Target, a helix-turn-helix transcriptional regulator from Clostridia: MNYFQRLRDIRHDRDLTQAQVAEILQIGQSDYSKYERGVNMMGVDKYMALAKFYNISLDYLTGLTDTPKTLDGSPYSYKTKNK

Starting nanobody: QVQLVESGGGMVQPGGSLRLSCAASGFTFRFYEMSWVRRAPGKGPEWVSTIGPFGDSASYADSVKGRFTISRDNAKNTLYLQMNSLKPEDTALYYCTASNALSLLLSSSRYDYWGQGTQVTVSS

Predicted starting complex, target first:
């Protein structure tokens, strides 16, 4: 539905807390929480940092596509925990 | 206090192998991209290899492709470099480095943390 839900879903797939992602981005946890709730727009610099950190395409990270791919365009193969 | 401590260097004949290790402490290792950088005598730093935080992506300088393998063990906070088919031109001081993804994008400094280096000498 909303592009910022993609941020939360990817973070959960990698078993990370909001505080941990905020640490990676060098911001406060409350600031990162606002991005995942759609309260604030996350800047392109932070999107690029997360794309590199997760090794995923910006198209998937921003929710422009629903097909996960790596930065180089290969099918995304990172295994998450079984549900 | 951040520490990166390299080990496993030494003297080896051409064609030999060495395995370098880097023990990390004082930061959240699994959040960082890790690299090996080497400095040959009289030369500036040369990037050797990089591995992503999750260990699922690795890249190599053309001069070492097929001979060197970078790996990491996030449970042990340790970075490795397996060096095979060593050549005299691989002689250098090898540094372990760490980079945050945001620093890589914005930075006037490519590497946030550096170890002291471990010497590799390849001579007949």
């Amino acid at each position: 539905m909303n592009y910022f839900q993609r941020l939360r879903d990817i973070r959960h797939d990698r078993d990370l807390t909001q505080a941990q992602v905020a640490e990676i981005l060098q911001i406060g946890q409350s600031d990162y929480s606002k991005y995942e709730r759609g309260v604030n727009m996350m800047g392109v610099d932070k999107y690029m940092a997360l794309a590199k950190f997760y090794n995923i395409s910006l198209d998937y990270l921003t929710g422009l596509t629903d097909t996960p791919k790596t930065l180089d365009g290969s099918p995304y193969s990172y295994k998450t925990k079984n549900k | 206090q951040v520490q990166l401590v390299e080990s496993g260097g030494g003297m080896v004949q051409p064609g030999g192998s060495l395995r370098l290790s880097c023990a990390a402490s004082g930061f959240t290792f699994r959040f960082y991209e890790m690299s090996w950088v080497r400095r040959a005598p009289g030369k500036g730093p040369e990037w050797v290899s990089t591995i992503g935080p999750f260990g699922d992506s690795a890249s190599y300088a053309d001069s070492v492709k097929g001979r060197f393998t970078i790996s990491r063990d996030n449970a042990k906070n340790t970075l490795y470099l397996q060096m095979n088919s060593l050549k005299p031109e691989d002689t250098a001081l090898y540094y372990c480095t760490a980079s945050n993804a945001l620093s890589l994008l914005l930075s006037s400094s490519r590497y946030d943390y550096w170890g002291q280096g471990t010497q590799v000498t390849v001579s007949s």

The site is a mostly helical surface where the target's Ile24, Met48, Ala49 and Phe53 offer hydrophobic contact and its Glu23 and Lys52 offer charge. The binder covers the hydrophobic part with Phe31 in CDR1, Pro53 and Phe54 in CDR2, and Ala101, Leu102 and Leu105 in CDR3, while its Glu33 forms a salt bridge with target Lys52. Numbering is sequential along each chain, not an antibody scheme. All structures and effects on binding here are computed predictions, not measurements.

With T28L and N100V together, binding is expected to decrease relative to the starting design. Binder Thr28 in CDR1 hydrogen-bonds to target Glu23, and binder Asn100 in CDR3 to the backbone of target Ile24. Neither hydrophobic side chain can make such a bond, which may be why the variant has no reliable placement on the target.

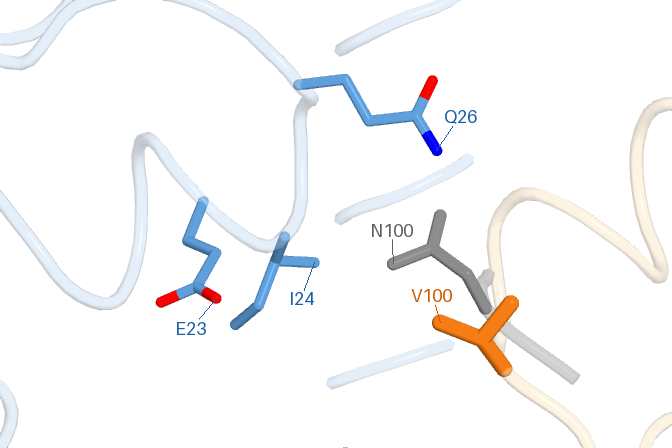
N100V near target Glu23, Ile24 and Gln26, with the old side chain gray, the new one orange and target residues blue. Each close-up shows one of several predicted models, with close polar atoms joined by dashes; a bond that most other predictions lack is treated as absent in the text.

Judged against the start, the N100M and L105S variant's predicted hold is looser. Methionine gives up the hydrogen bond to target Ile24, and serine removes the bulk that rests on target Met48 and Ala49. Either loss could matter, and the variant's binding mode is uncertain.

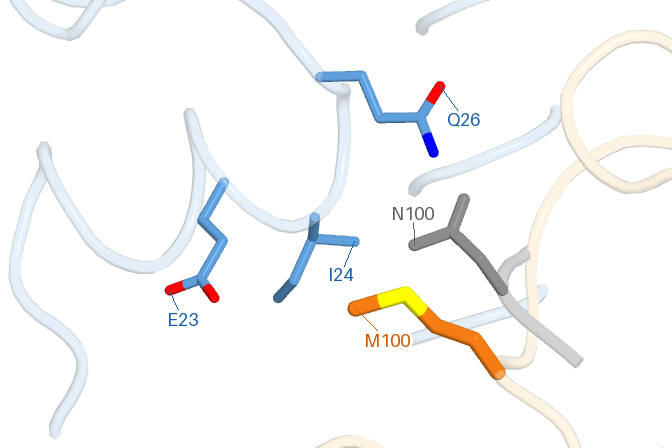
N100M near target Glu23, Ile24 and Gln26.

P53L alone seems to hurt predicted binding. Binder Pro53 lies against the ring of target Phe53. Leucine is also hydrophobic, so proline's compact shape or its restraint on CDR2 may be what counts, though the new contacts cannot be assigned reliably.

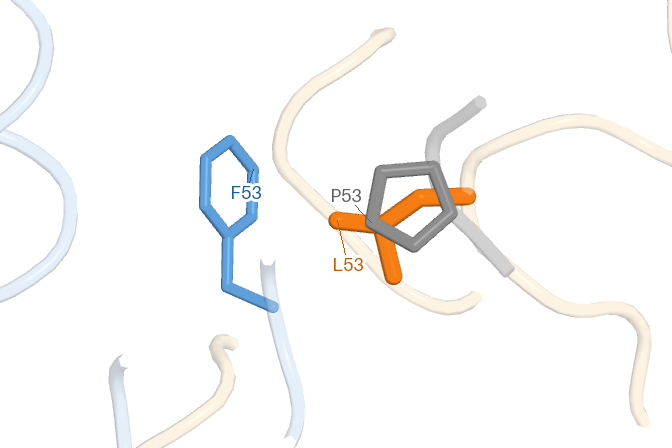
P53L beside target Phe53.

T28R with S103P makes for a worse predicted binder. Arginine replaces the threonine bonded to target Glu23, and proline replaces a CDR3 serine that only grazes target Gln26. The model settles on no trustworthy arrangement, leaving open whether the longer side chain or a stiffened loop is responsible.

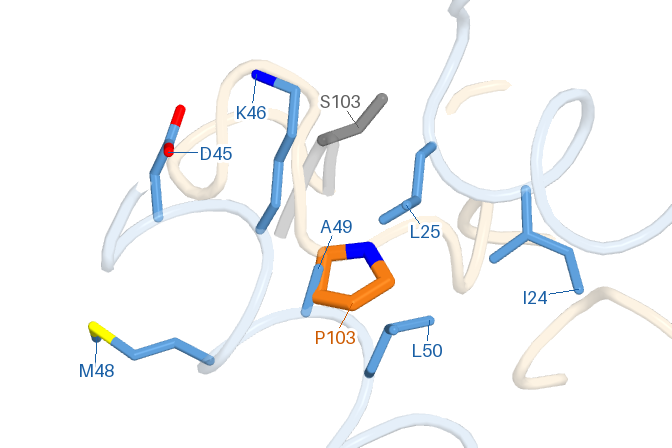
S103P laid onto the earlier design's pose, near target Ile24, Leu25, Asp45 and Ala49.

Once A101M and L105V are introduced, binding is expected to increase greatly over the start. Binder Ala101 touches target Ala49 and Phe53; methionine keeps both and also reaches Ile24 and Lys52. Binder Val105 retains leucine's contacts with target Met48 and Ala49, while binder Leu102 shifts from target Leu25 and Gln26 to Asp45. Methionine plausibly fills the hydrophobic patch better, but the mutations are not tested separately. Both carry forward into the current lead.

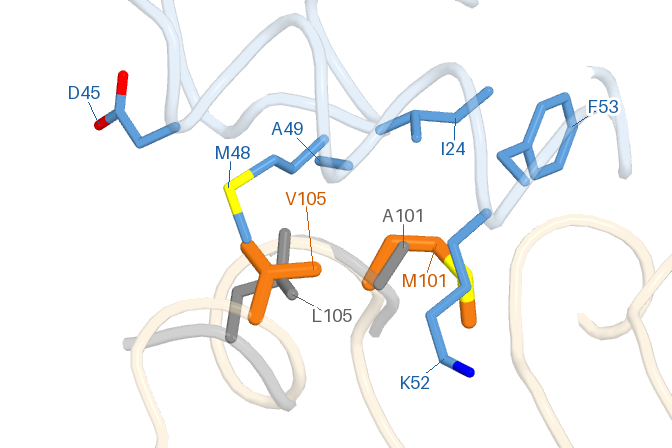
A101M and L105V with target Ile24, Asp45, Met48, Ala49, Lys52 and Phe53.

Compared with the current lead, the S99P and V105L variant has a far looser modelled hold. Binder Ser99 has no steady target contact, so proline could act through the shape of CDR3. Leucine also restores bulk where valine meets target Met48 and Ala49. The complex is too uncertain to distinguish these explanations.

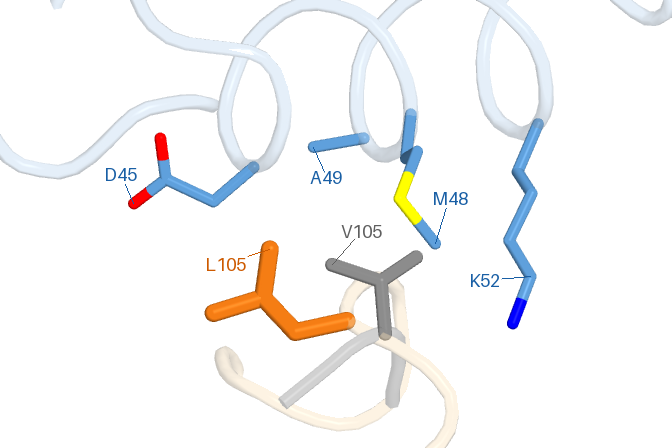
V105L near target Asp45, Met48, Ala49 and Lys52.

T28H with D56S seems to hurt predicted binding badly. Binder His28 keeps the hydrogen bond to target Glu23 and adds packing against it. In CDR2, the current lead's Asp56 hydrogen-bonds to target Asn55, whereas the shorter serine makes no lasting contact. That loss is the likelier cause.

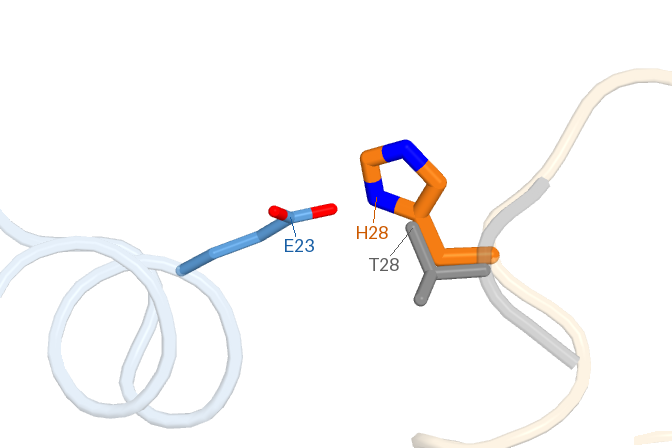
T28H beside target Glu23.

E33D with L102F makes for an essentially unchanged binder in the prediction. Binder Asp33, though shorter, preserves the salt bridge to target Lys52. Binder Phe102 adds target Leu25, Gln26 and Lys46 to leucine's contacts with Asp45 and Ala49, while binder Val105 loses target Ala49. The broader coverage brings no evident net gain, and neither mutation is kept.

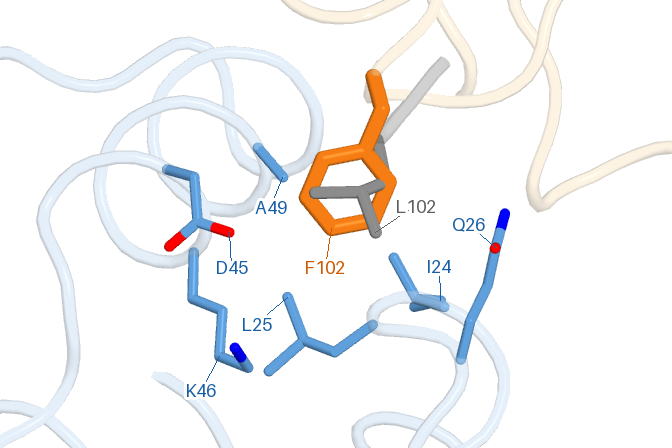
L102F with target Leu25, Gln26, Asp45, Lys46 and Ala49.

With S99T and L104A, binding is expected to increase relative to the current lead. Binder Thr99, like serine, has no steady target contact. Binder Leu104 leans on target Lys52, whereas Ala104 hydrogen-bonds to it through the binder's backbone. The smaller side chain may let CDR3 approach the lysine, although threonine could also help shape the loop. Both mutations are kept.

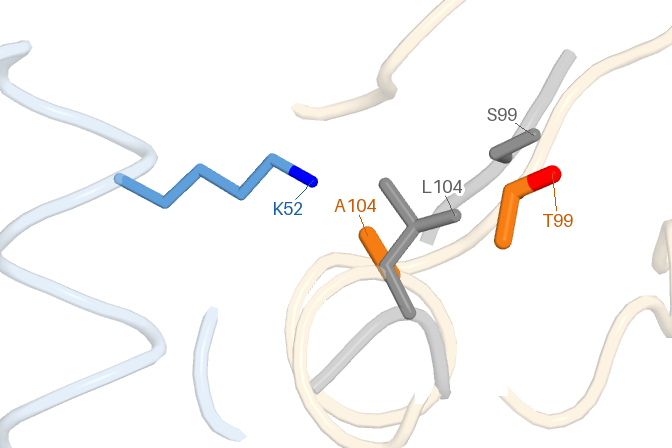
L104A and S99T with target Lys52.

Judged against this new lead, the M101F variant's computed hold is looser. Phenylalanine retains target Ala49, Lys52 and Phe53 but loses methionine's reach to Ile24. In CDR2, binder Phe54 parts from target Tyr54, and binder Asp56 from target Asn55. A rigid ring may seat the whole binder differently than a flexible chain does.

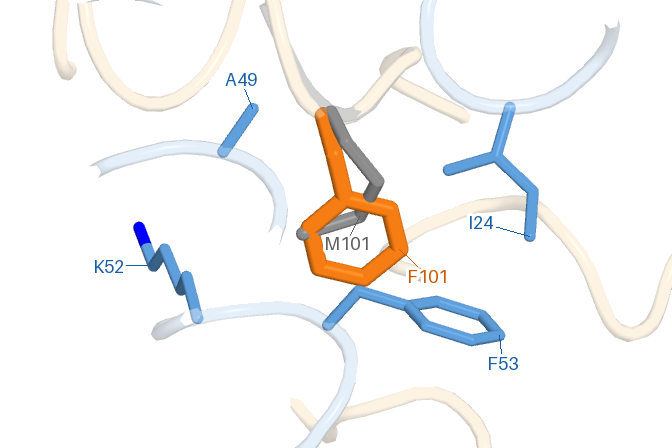
M101F with target Ile24, Ala49, Lys52 and Phe53.

Pairing M101F with V105L seems to hurt predicted binding severely. Binder Phe101 again misses target Ile24, and binder Leu105 lacks valine's contact with target Lys52. Binder Asn100 gains hydrogen bonds to target Ile24 and Gln26, but the binder loses its Glu33 salt bridge and its Asp56 link to target Asn55. The drop exceeds that of M101F alone, suggesting that leucine adds a cost in this setting.

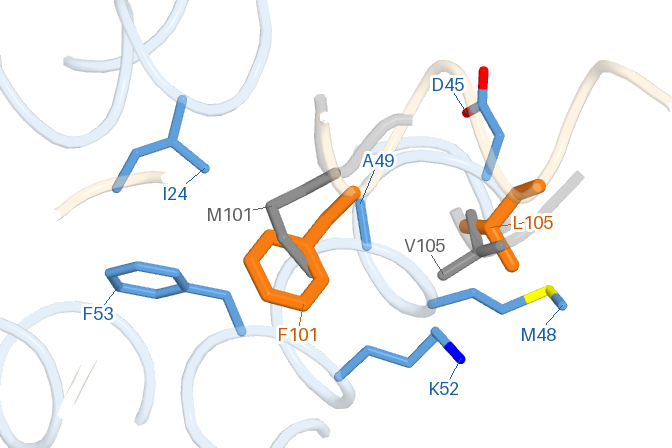
M101F and V105L with target Ile24, Asp45, Met48, Ala49, Lys52 and Phe53.

Against the target, V105I makes for a better predicted binder. Valine contacts target Met48, Ala49 and Lys52, while isoleucine lies against Asp45 and Met48. Binder Asn100 turns its contact with target Gln26 into a hydrogen bond, and binder Leu102 moves from target Asp45 to Gln26. Isoleucine is as large as leucine but branches next to the backbone like valine, a shape that may suit this surface. It joins the current lead.

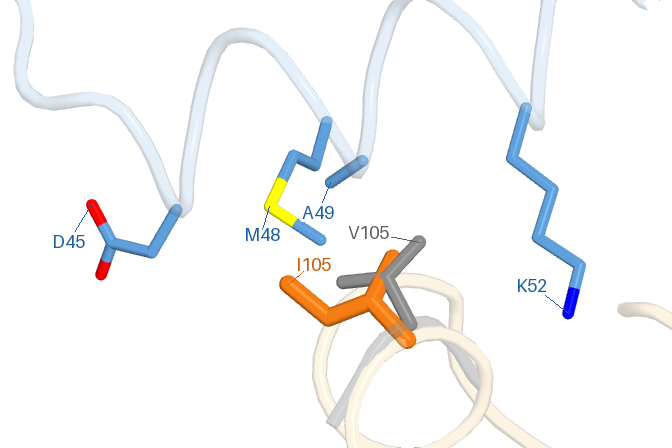
V105I with target Asp45, Met48, Ala49 and Lys52.

Once M101P is introduced, binding is expected to fall far below the current lead's. Proline still touches target Ile24 and Phe53 but loses methionine's contact with Lys52, and binder Ala104 loses its backbone hydrogen bond to that lysine. Proline is probably too short here, and may also bend CDR3.

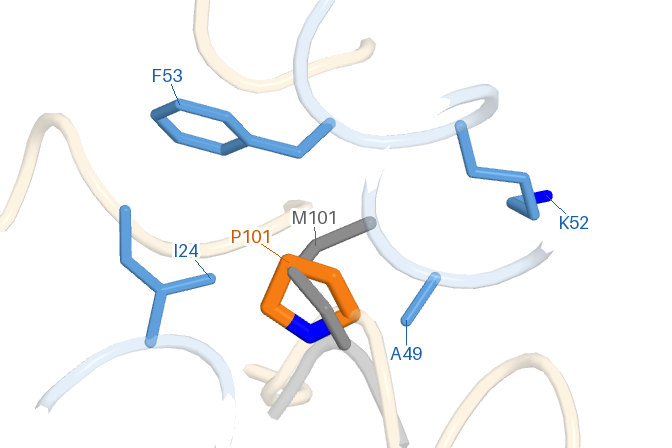
M101P with target Ile24, Ala49, Lys52 and Phe53.

Next to the current lead, the D56H and M101Y variant's predicted grip is much looser. Histidine gives up aspartate's hydrogen bond to target Asn55, and tyrosine trades target Ile24 for Ala49. Binder Phe54 also leaves target Arg14 and Tyr54. The pattern resembles M101F, but either mutation could disturb CDR2.

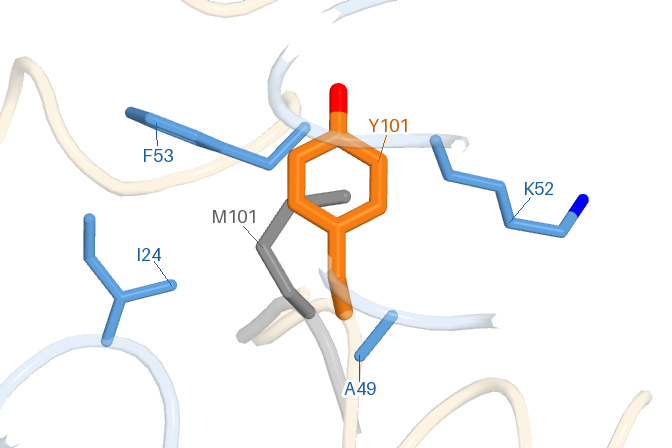
M101Y with target Ile24, Ala49, Lys52 and Phe53.

S57N with A104Y seems to weaken modelled binding sharply. Binder Asn57 settles against target Asn55, which serine only brushes, but the neighbouring binder Asp56 loses its hold there. Binder Tyr104 touches target Lys52 without alanine's backbone hydrogen bond, and binder Met101 loses target Ile24. Either larger side chain may crowd out a useful polar contact.

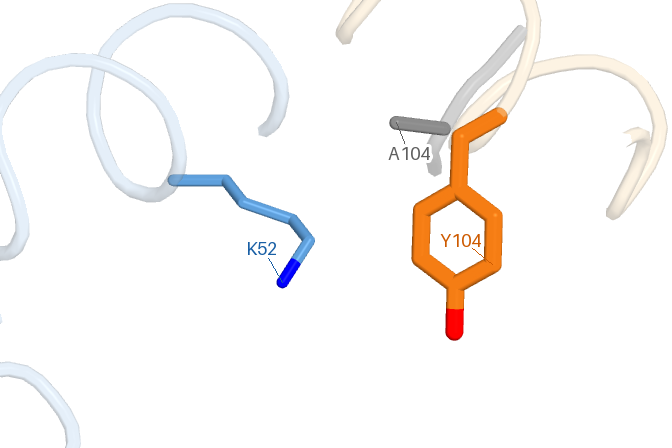
A104Y beside target Lys52.

F54D with L102Y makes for a far worse predicted binder. The ring of binder Phe54 rests against target Arg14, Phe53 and Tyr54, whereas aspartate only skims Asn55. Binder Tyr102 exchanges leucine's contact with target Gln26 for a hydrogen bond to Asp45, while binder Asp56 and Asn100 lose their hydrogen bonds. Removing the aromatic packing is a plausible main cost, though it is not isolated.

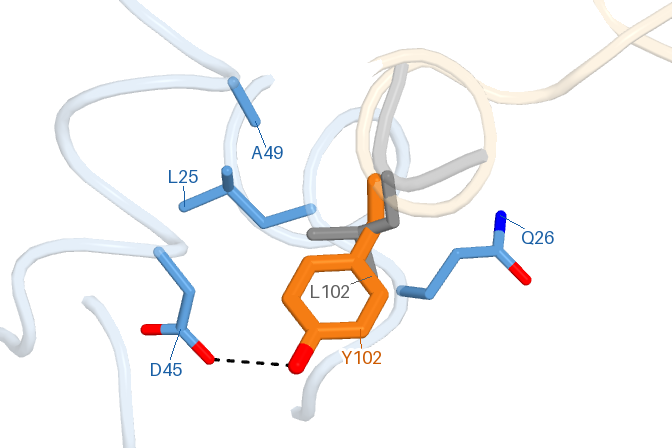
L102Y with target Leu25, Gln26, Asp45 and Ala49.

The best design overall carries S99T, A101M, L104A and L105I, and is predicted to bind far better than the start, with a confidently modelled interface: QVQLVESGGGMVQPGGSLRLSCAASGFTFRFYEMSWVRRAPGKGPEWVSTIGPFGDSASYADSVKGRFTISRDNAKNTLYLQMNSLKPEDTALYYCTATNMLSAILSSSRYDYWGQGTQVTVSS

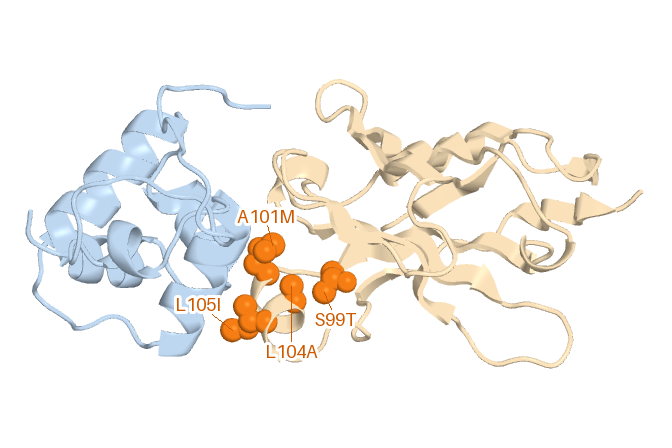
The final complex, with the target pale blue, the binder pale orange and side chains that differ from the start as orange spheres.

The predictions favor a CDR3 that fits the target's helices by shape more than bulk: flexible Met101 across target Ile24, Lys52 and Phe53, small Ala104 with its backbone bonded to target Lys52, and beta-branched Ile105 against target Asp45 and Met48. The binder's aromatic Phe31 and Phe54 and compact Pro53 complete the packing around target Phe53.

They also favor keeping the polar links: an acid at binder position 33 for target Lys52, and binder Thr28, Asp56 and Asn100 for target Glu23, Asn55 and Gln26, respectively. In the binder, they disfavor aromatic rings or proline at 101 and leucine at 53. On the weaker evidence of paired mutations, they also disfavor bulk at 104, leucine or serine at 105, hydrophobic residues at 100, proline at 99 or 103, and replacing Phe54 or Asp56.